The binder, a nanobody, covers an exposed strand of a KTSC domain-containing protein from Leuconostoc pseudomesenteroides, along with the loop before it and the C-terminal tail. No binding has been measured: all structures and outcomes here are computed.

Target sequence: MNLRRMIMIWTFVKSTTIRSVAYDEKNKDLYISFNHGAIYKYPFTPKSLYDGLLNAPSKGHYHGAYIKRRECERVELYK

Starting nanobody: QVQLQESGGGLEQAGDSLRLSCAASGLTSSDDAMGWFRQAPGKEREFVAYINWSLLMIYYTNSVKGRFTISRDNAKNTVYLQMNSLKPEDTAVYYCARSRNGRPSPSESDFDYWGQGTQVTVSS

Predicted starting complex, target first:
């Protein structure tokens, strides 16, 4: 069974733009699910940015300031 | 008829561990998503954890992340909540619930069947 590699662990957040976030510590990939439905992967992202996003008073502002301009790709994880 | 029954609650000391079980009956083959909620005295019922087995997605509320683990035993049709490093703030009645449509949500209105609840009490 392939559970560890396939299972994504997410955290719901309070935000007008961001619905939930996940972090893959092994690969250093940050995932953000937006309220509008899109999911983006941010590769090569330090865990400190993920921790900062979770702890930020405004997740949307934090994303705009520190995450939005990073290399990313849209992904399809939910059918 | 869908029925959910929680078990495993009890009185624990801070720092202890406890495992809750949710036995499900009457589910159809498409019922792959379950959640745990909790209600502390005088507070609204709040989301704790969610698992969708077919999508391989797990969600937690931030306050339990790293301490609680949700899992499922498909052979027993049972969902578990392993609660480690318990704190007095975890004192609540814990409910398991079935997701209405299988989509992850922290809102109790997106869950259509509920167990009766099991009491967890954590003393300092």
């Amino acid at each position: 069974m392939n559970l560890r590699r396939m299972i994504m662990i997410w955290t719901f957040v309070k935000s007008t733009t961001i619905r939930s976030v996940a972090y893959d510590e092994k690969n250093k990939d940050l995932y953000i699910s937006f309220n509008h439905g899109a999911i983006y992967k941010y590769p090569f992202t330090p865990k400190s940015l993920y921790d900062g996003l979770l702890n930020a008073p405004s997740k949307g502002h934090y994303h705009g300031a520190y995450i939005k301009r990073r290399e990313c790709e849209r992904v399809e994880l939910y059918k | 008829q869908v029925q959910l029954q929680e078990s495993g609650g009890g009185l624990e000391q801070a720092g202890d561990s406890l495992r809750l079980s949710c036995a499900a009956s009457g589910l159809t083959s498409s019922d792959d998503a379950m959640g745990w909620f909790r209600q502390a005295p005088g507070k609204e019922r709040e989301f704790v954890a969610y698992i969708n087995w077919s999508l391989l997605m797990i969600y937690y509320t931030n306050s339990v992340k790293g301490r609680f683990t949700i899992s499922r035993d498909n052979a027993k049709n049972t969902v578990y909540l392993q609660m480690n490093s318990l704190k007095p703030e975890d004192t609540a009645v814990y409910y398991c619930a079935r997701s209405r449509n299988g989509r992850p949500s922290p809102s109790e209105s997106d869950f259509d069947y509920w167990g009766q609840g099991t009491q967890v009490t954590v003393s300092s």

Numbering is sequential along each chain, not by an antibody scheme, and residues are the binder's unless marked as the target's. At the start, L56 and I58 in CDR2 and framework Y60 form backbone hydrogen bonds along the target strand at M8 and W10. F47, Y59 and the CDR3 residues P104 and P106 gather around target F12. Each candidate is built from the best design so far, the incumbent.

## Candidate 1

Computed scoring places L56F/Y59K/P104R far below the incumbent. L56 lay against target M6 and I7, while Y59 and P104 shared target F12. No reliable pose emerges, but two new positive charges may suit this aromatic patch near target R19 poorly.

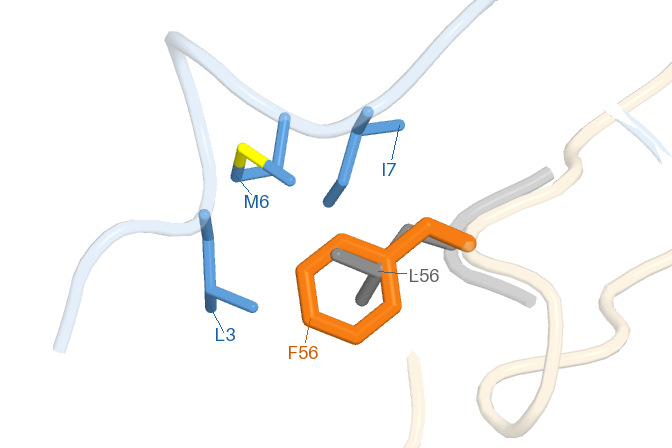
L56F overlaid on the earlier pose near target L3, M6 and I7, with the old side chain gray, the new one orange and target residues blue. In every panel, a dashed line is a polar contact in that particular model; the text goes by what most predictions agree on, which may be fewer bonds.

## Candidate 2

The predicted interaction of Y50Q/L56Y/I58V gains greatly in strength, making it the new incumbent. Y56 keeps leucine's contacts and also reaches target L3, V58 trades target I7 for I9, and Q50 grazes target F12. The pose shifts, bringing R103 to target R19 and N35 but costing Y60 its backbone bond. Tyrosine's broader surface may help, though no mutation is tested alone.

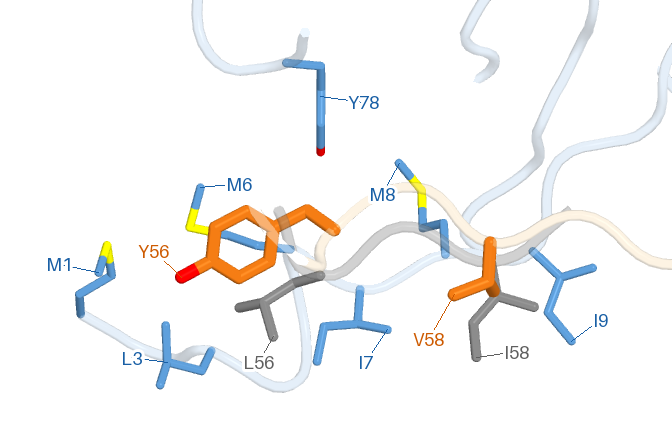
L56Y and I58V near target L3, M6, I7 and I9.

## Candidate 3

L55H/Y56L/M57R/R103Y seems to diminish predicted affinity sharply. Position 56 leaves target L3, M6 and I7 for R5 and Y78. R57 bonds to the backbone of target Y78 but loses methionine's contact with target I39, and Y103 gives up arginine's bonds to target F34 and N35. Both nonpolar and polar losses may contribute.

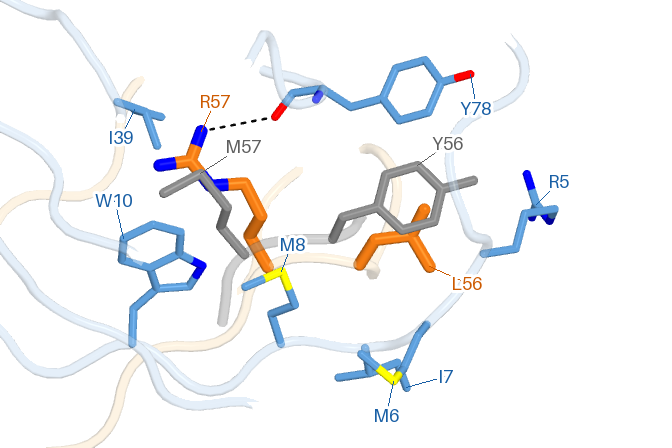
Y56L and M57R near target R5, W10, I39 and Y78.

## Candidate 4

In silico, the affinity of Q50Y/Y56G/V58I declines steeply relative to the incumbent. Two mutations restore starting residues, and the pose shifts. G56 retains the backbone bond to target M8 but has no side chain to cover the target loop, suggesting that this bond is only part of the position's contribution.

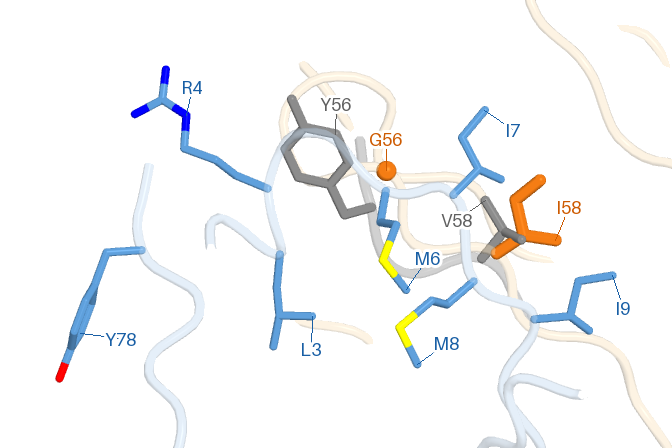
Y56G and V58I near target L3, M6, I7 and I9.

## Candidate 5

Built from the incumbent, Q50G/N52S/Y56N is predicted to be much the weaker binder. The shorter S52 loses the hydrogen bond to the backbone of target K79. N56 finds one to target L3 but abandons target M6 and I7, perhaps a poor exchange for nonpolar packing.

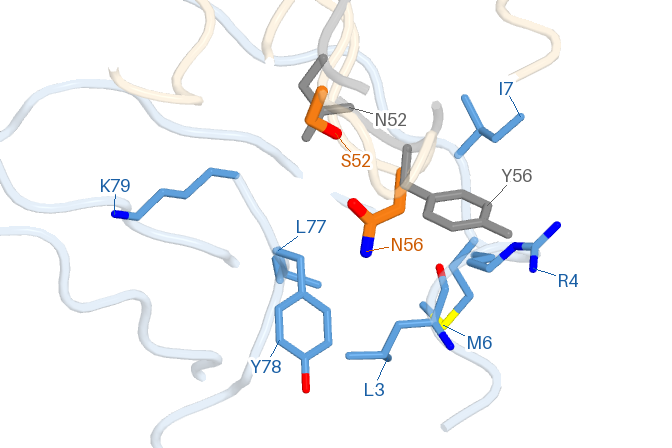
Y56N and N52S near target L3, R4, L77 and K79.

## Candidate 6

Modelled against the target, S54F/M57V/R103D/S105I ranks far below the incumbent. Its pose is uncertain, so new contacts are unknown. Valine may be too short to span target W10, I39 and Y78 as M57 does, and aspartate cannot donate arginine's hydrogen bonds to the target backbone.

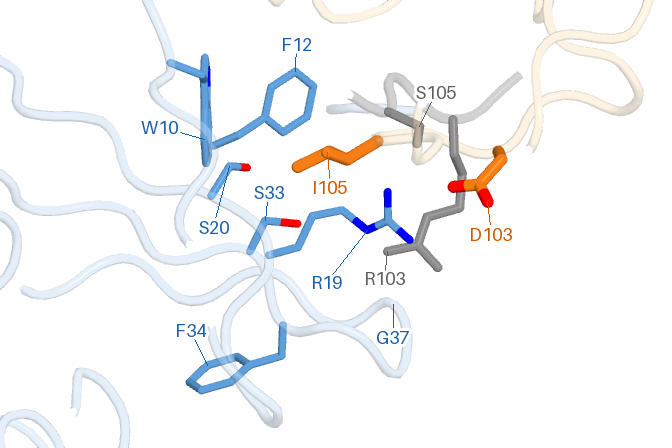
R103D and S105I overlaid on the earlier pose near target F12, R19 and F34.

## Candidate 7

The computed interaction of V58T/G102D/R103Y/S105D loses much of the incumbent's strength. Threonine puts a hydroxyl where V58 met the nonpolar target I9, while CDR3 loses R103 and acquires two acids. Without a dependable pose, the cause stays open.

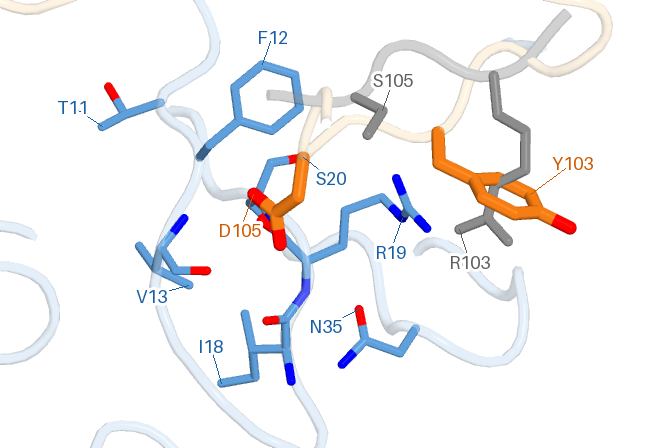
R103Y and S105D overlaid on the earlier pose near target F12, R19 and N35.

## Candidate 8

L55M/G102E/P106R appears to reduce modelled affinity greatly. Yet E102 rests on target K79, which glycine only brushed, and R106 keeps proline's contact with target F12 while bonding to the backbone of target V13. The contacts do not explain this loss.

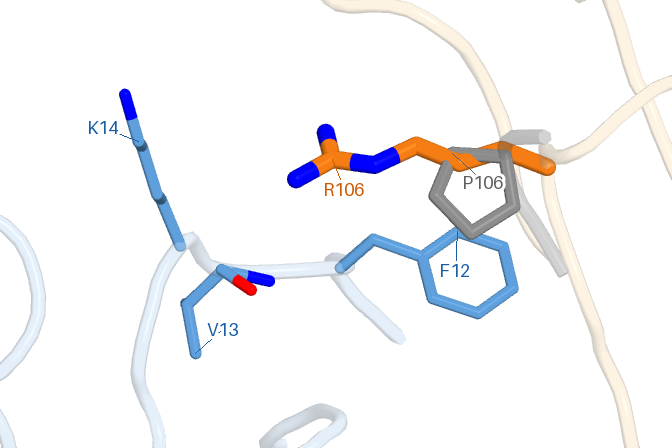
P106R near target F12, V13 and K14.

## Candidate 9

In silico, affinity falls far below the incumbent's with D31N/Y59A/S105G/P106S. In CDR1, neutral N31 loses the salt bridge to target K79. A59 still meets target W10 and F12 but lacks the hydroxyl that bonded to target S20. New backbone bonds from Y60 apparently do not compensate.

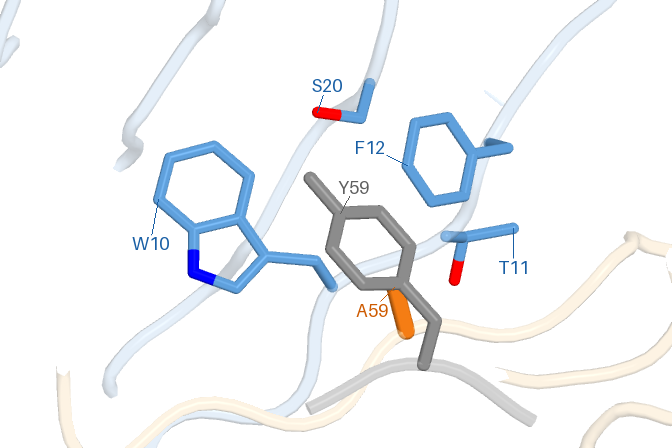
Y59A near target W10, F12 and S20.

## Candidate 10

Derived from the incumbent, Y59I/G102E/S105Y is expected to bind far more weakly. Isoleucine removes the ring that lay on target W10 and F12, and two small CDR3 residues at the edge of the interface grow. Crowding is conceivable, but there is no trustworthy pose to show it.

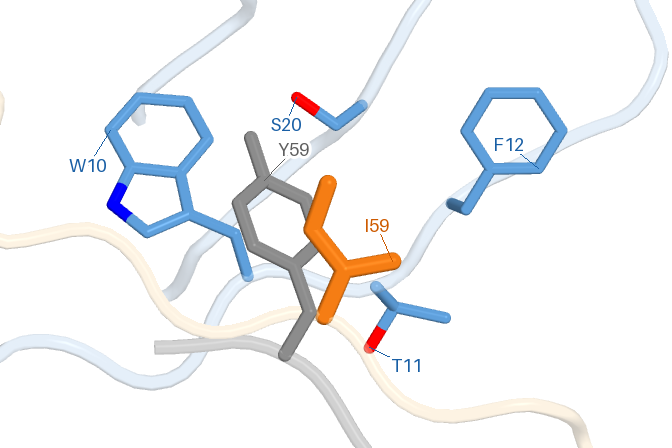
Y59I near target W10, F12 and S20.

## Candidate 11

Computed scoring puts N52Y/Y56F/P104N/P106T far beneath the incumbent. It removes the N52 amide that bonded to target K79 and both prolines on target F12. A more flexible CDR3 could be costly, although the pose is unresolved.

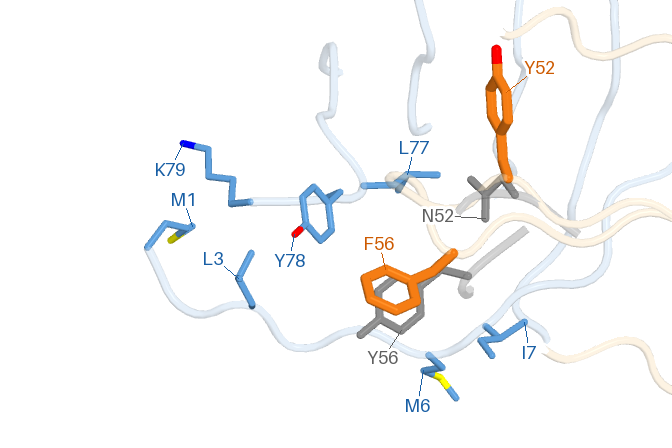
Y56F and N52Y near target L3, M6, I7 and K79.

## Candidate 12

The modelled interaction of W53I/Y59G/R100N/G102S is far stronger, and it becomes the incumbent. G59 only skims target W10 and F12, where tyrosine packed. The pose shifts: Y60 gains backbone bonds to both, and N62 meets target T11, while R103 leaves the like-charged target R19.

Removing the ring may let the strands pair further, but candidate 9 gained the same Y60 bonds and lost. S102 touches the target only lightly, and I53 and N100 make no lasting contact, yet any of them may share the credit.

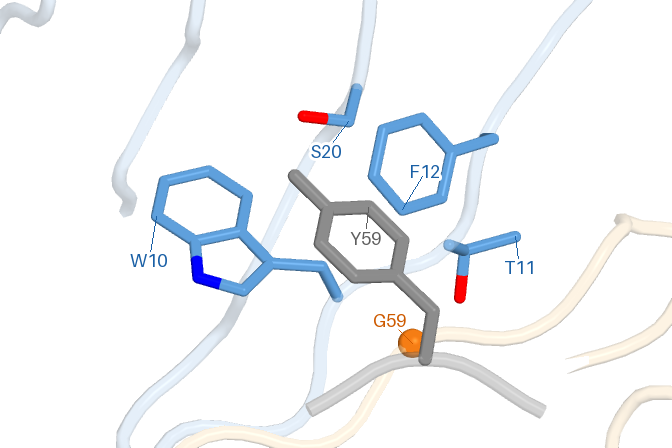
Y59G near target W10, T11, F12 and S20.

## Candidate 13

Y56G/V58I/G59Y seems to cut predicted affinity heavily. G56 loses target R5, which Y56 touches in the new pose, and I58 loses target I9. Y59 recovers its old packing, but N62 loses its backbone bond to target F12. Restoring the ring apparently cannot offset these losses.

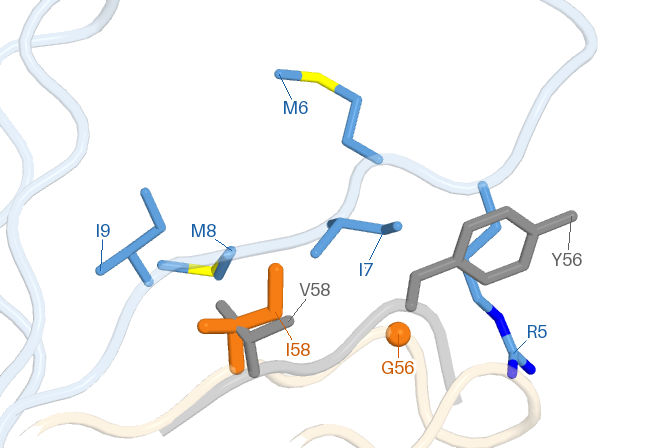
V58I and Y56G near target R5, I7 and I9.

## Candidate 14

In silico, the affinity of L55Q/Y56E/P106Q drops sharply relative to the incumbent. E56 still touches target R5, but Q55 loses target Y78, Q106 loses target R19, and V58 comes off target I7 and I9. New hydrogen bonds from K65 seem insufficient to replace that packing.

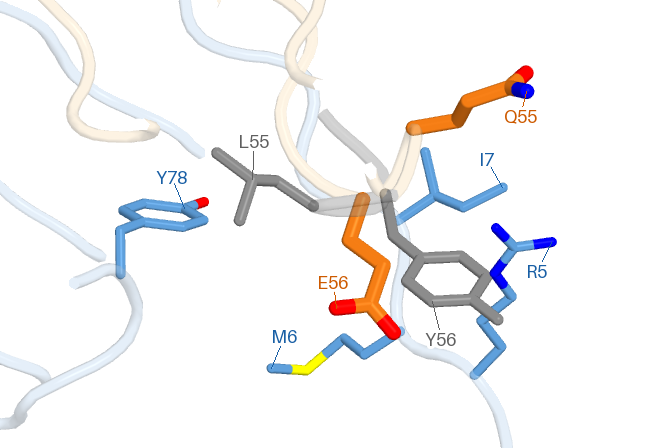
Y56E and L55Q near target R5, M6, I7 and Y78.

## Candidate 15

Made from the incumbent, L55Y/G59P/P106D is by far the weaker predicted binder. No convincing pose forms. Proline may distort the pairing strand where glycine sat, and aspartate brings a charge to where P106 lay on the ring of target F12.

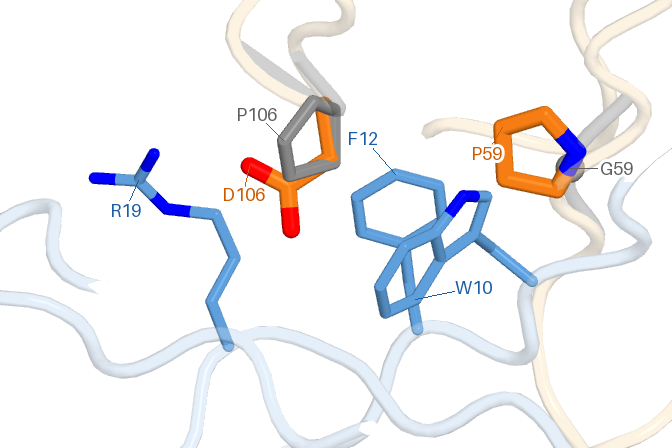
P106D and G59P overlaid on the earlier pose near target W10, F12 and R19.

## Candidate 16

The prediction places Y56S/M57F/G59Y/S105Q far below the incumbent. S56 loses target R5, and F57 keeps target W10 but exchanges target Y78 for M8 and L77. Y59 again covers target W10 and F12, so added aromatic contact does not ensure a gain.

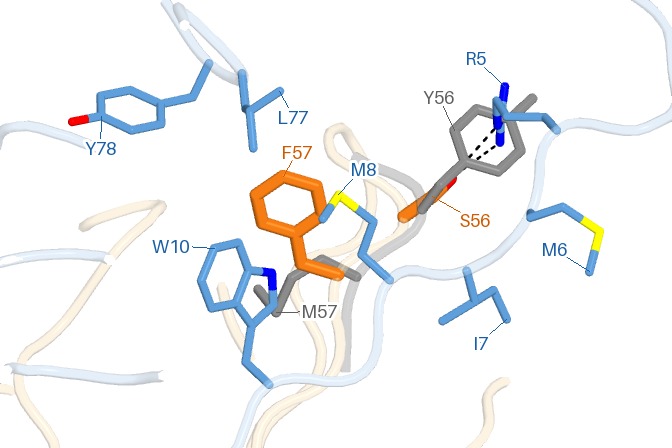
Y56S and M57F near target R5, M8, W10, L77 and Y78.

## Candidate 17

The predicted interaction of Y56L/M57F/R103L weakens greatly against the incumbent. L56 touches more of the target loop than tyrosine, but F57 again leaves target Y78, and leucine cannot supply the R103 hydrogen bond to target G37. N62 also loses its backbone bond. These losses plausibly outweigh the extra packing.

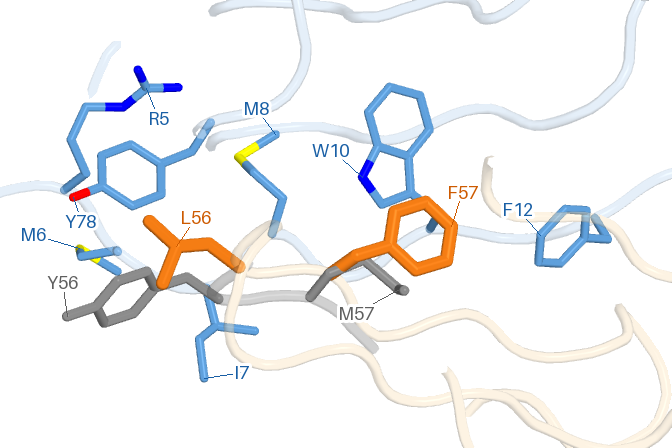
Y56L and M57F near target M6, I7, W10, F12 and Y78.

## What the predictions favor

Candidate 12 is the best design overall. It carries Y50Q/W53I/L56Y/I58V/Y59G/R100N/G102S and is predicted, with a confident interface, to bind far better than the start.

Final sequence: QVQLQESGGGLEQAGDSLRLSCAASGLTSSDDAMGWFRQAPGKEREFVAQINISLYMVGYTNSVKGRFTISRDNAKNTVYLQMNSLKPEDTAVYYCARSNNSRPSPSESDFDYWGQGTQVTVSS

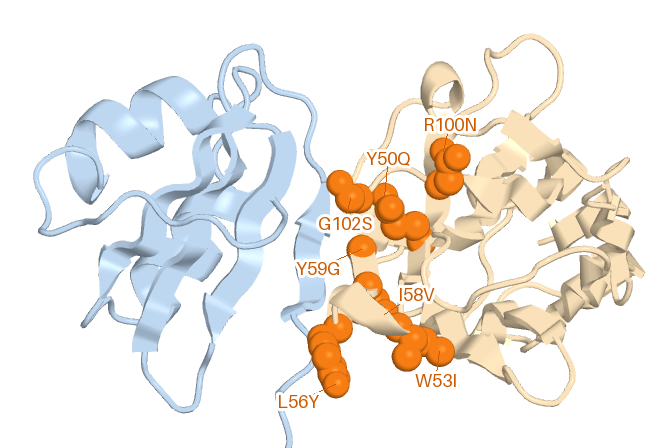
The final complex, with the target pale blue, the binder pale orange and side chains that differ from the start as orange spheres.

The predictions favor extended backbone pairing, with binder positions 56, 58, 60 and 62 bonded along target M8, W10 and F12. Because mutations always come in groups, side-chain preferences are inferences. The favored combination has tyrosine at 56 against the target loop, compact valine at 58 over target I7 and I9, and glycine at 59.

Around that strand, nonpolar side chains cover the target's rings: L55 and P104 on target Y78, flexible M57 across target W10 and Y78, and F47 and P106 on target F12. R103 provides a long hydrogen-bond donor to the target backbone, and K65 lies on target T11 and L54.

Every candidate that replaces Y56, M57, V58, R103, P104 or P106 fares far worse, as does every one that adds an acid to CDR3. The predictions argue against those changes, and against adding bulk or hydrogen bonds at the expense of strand pairing and the packing around it.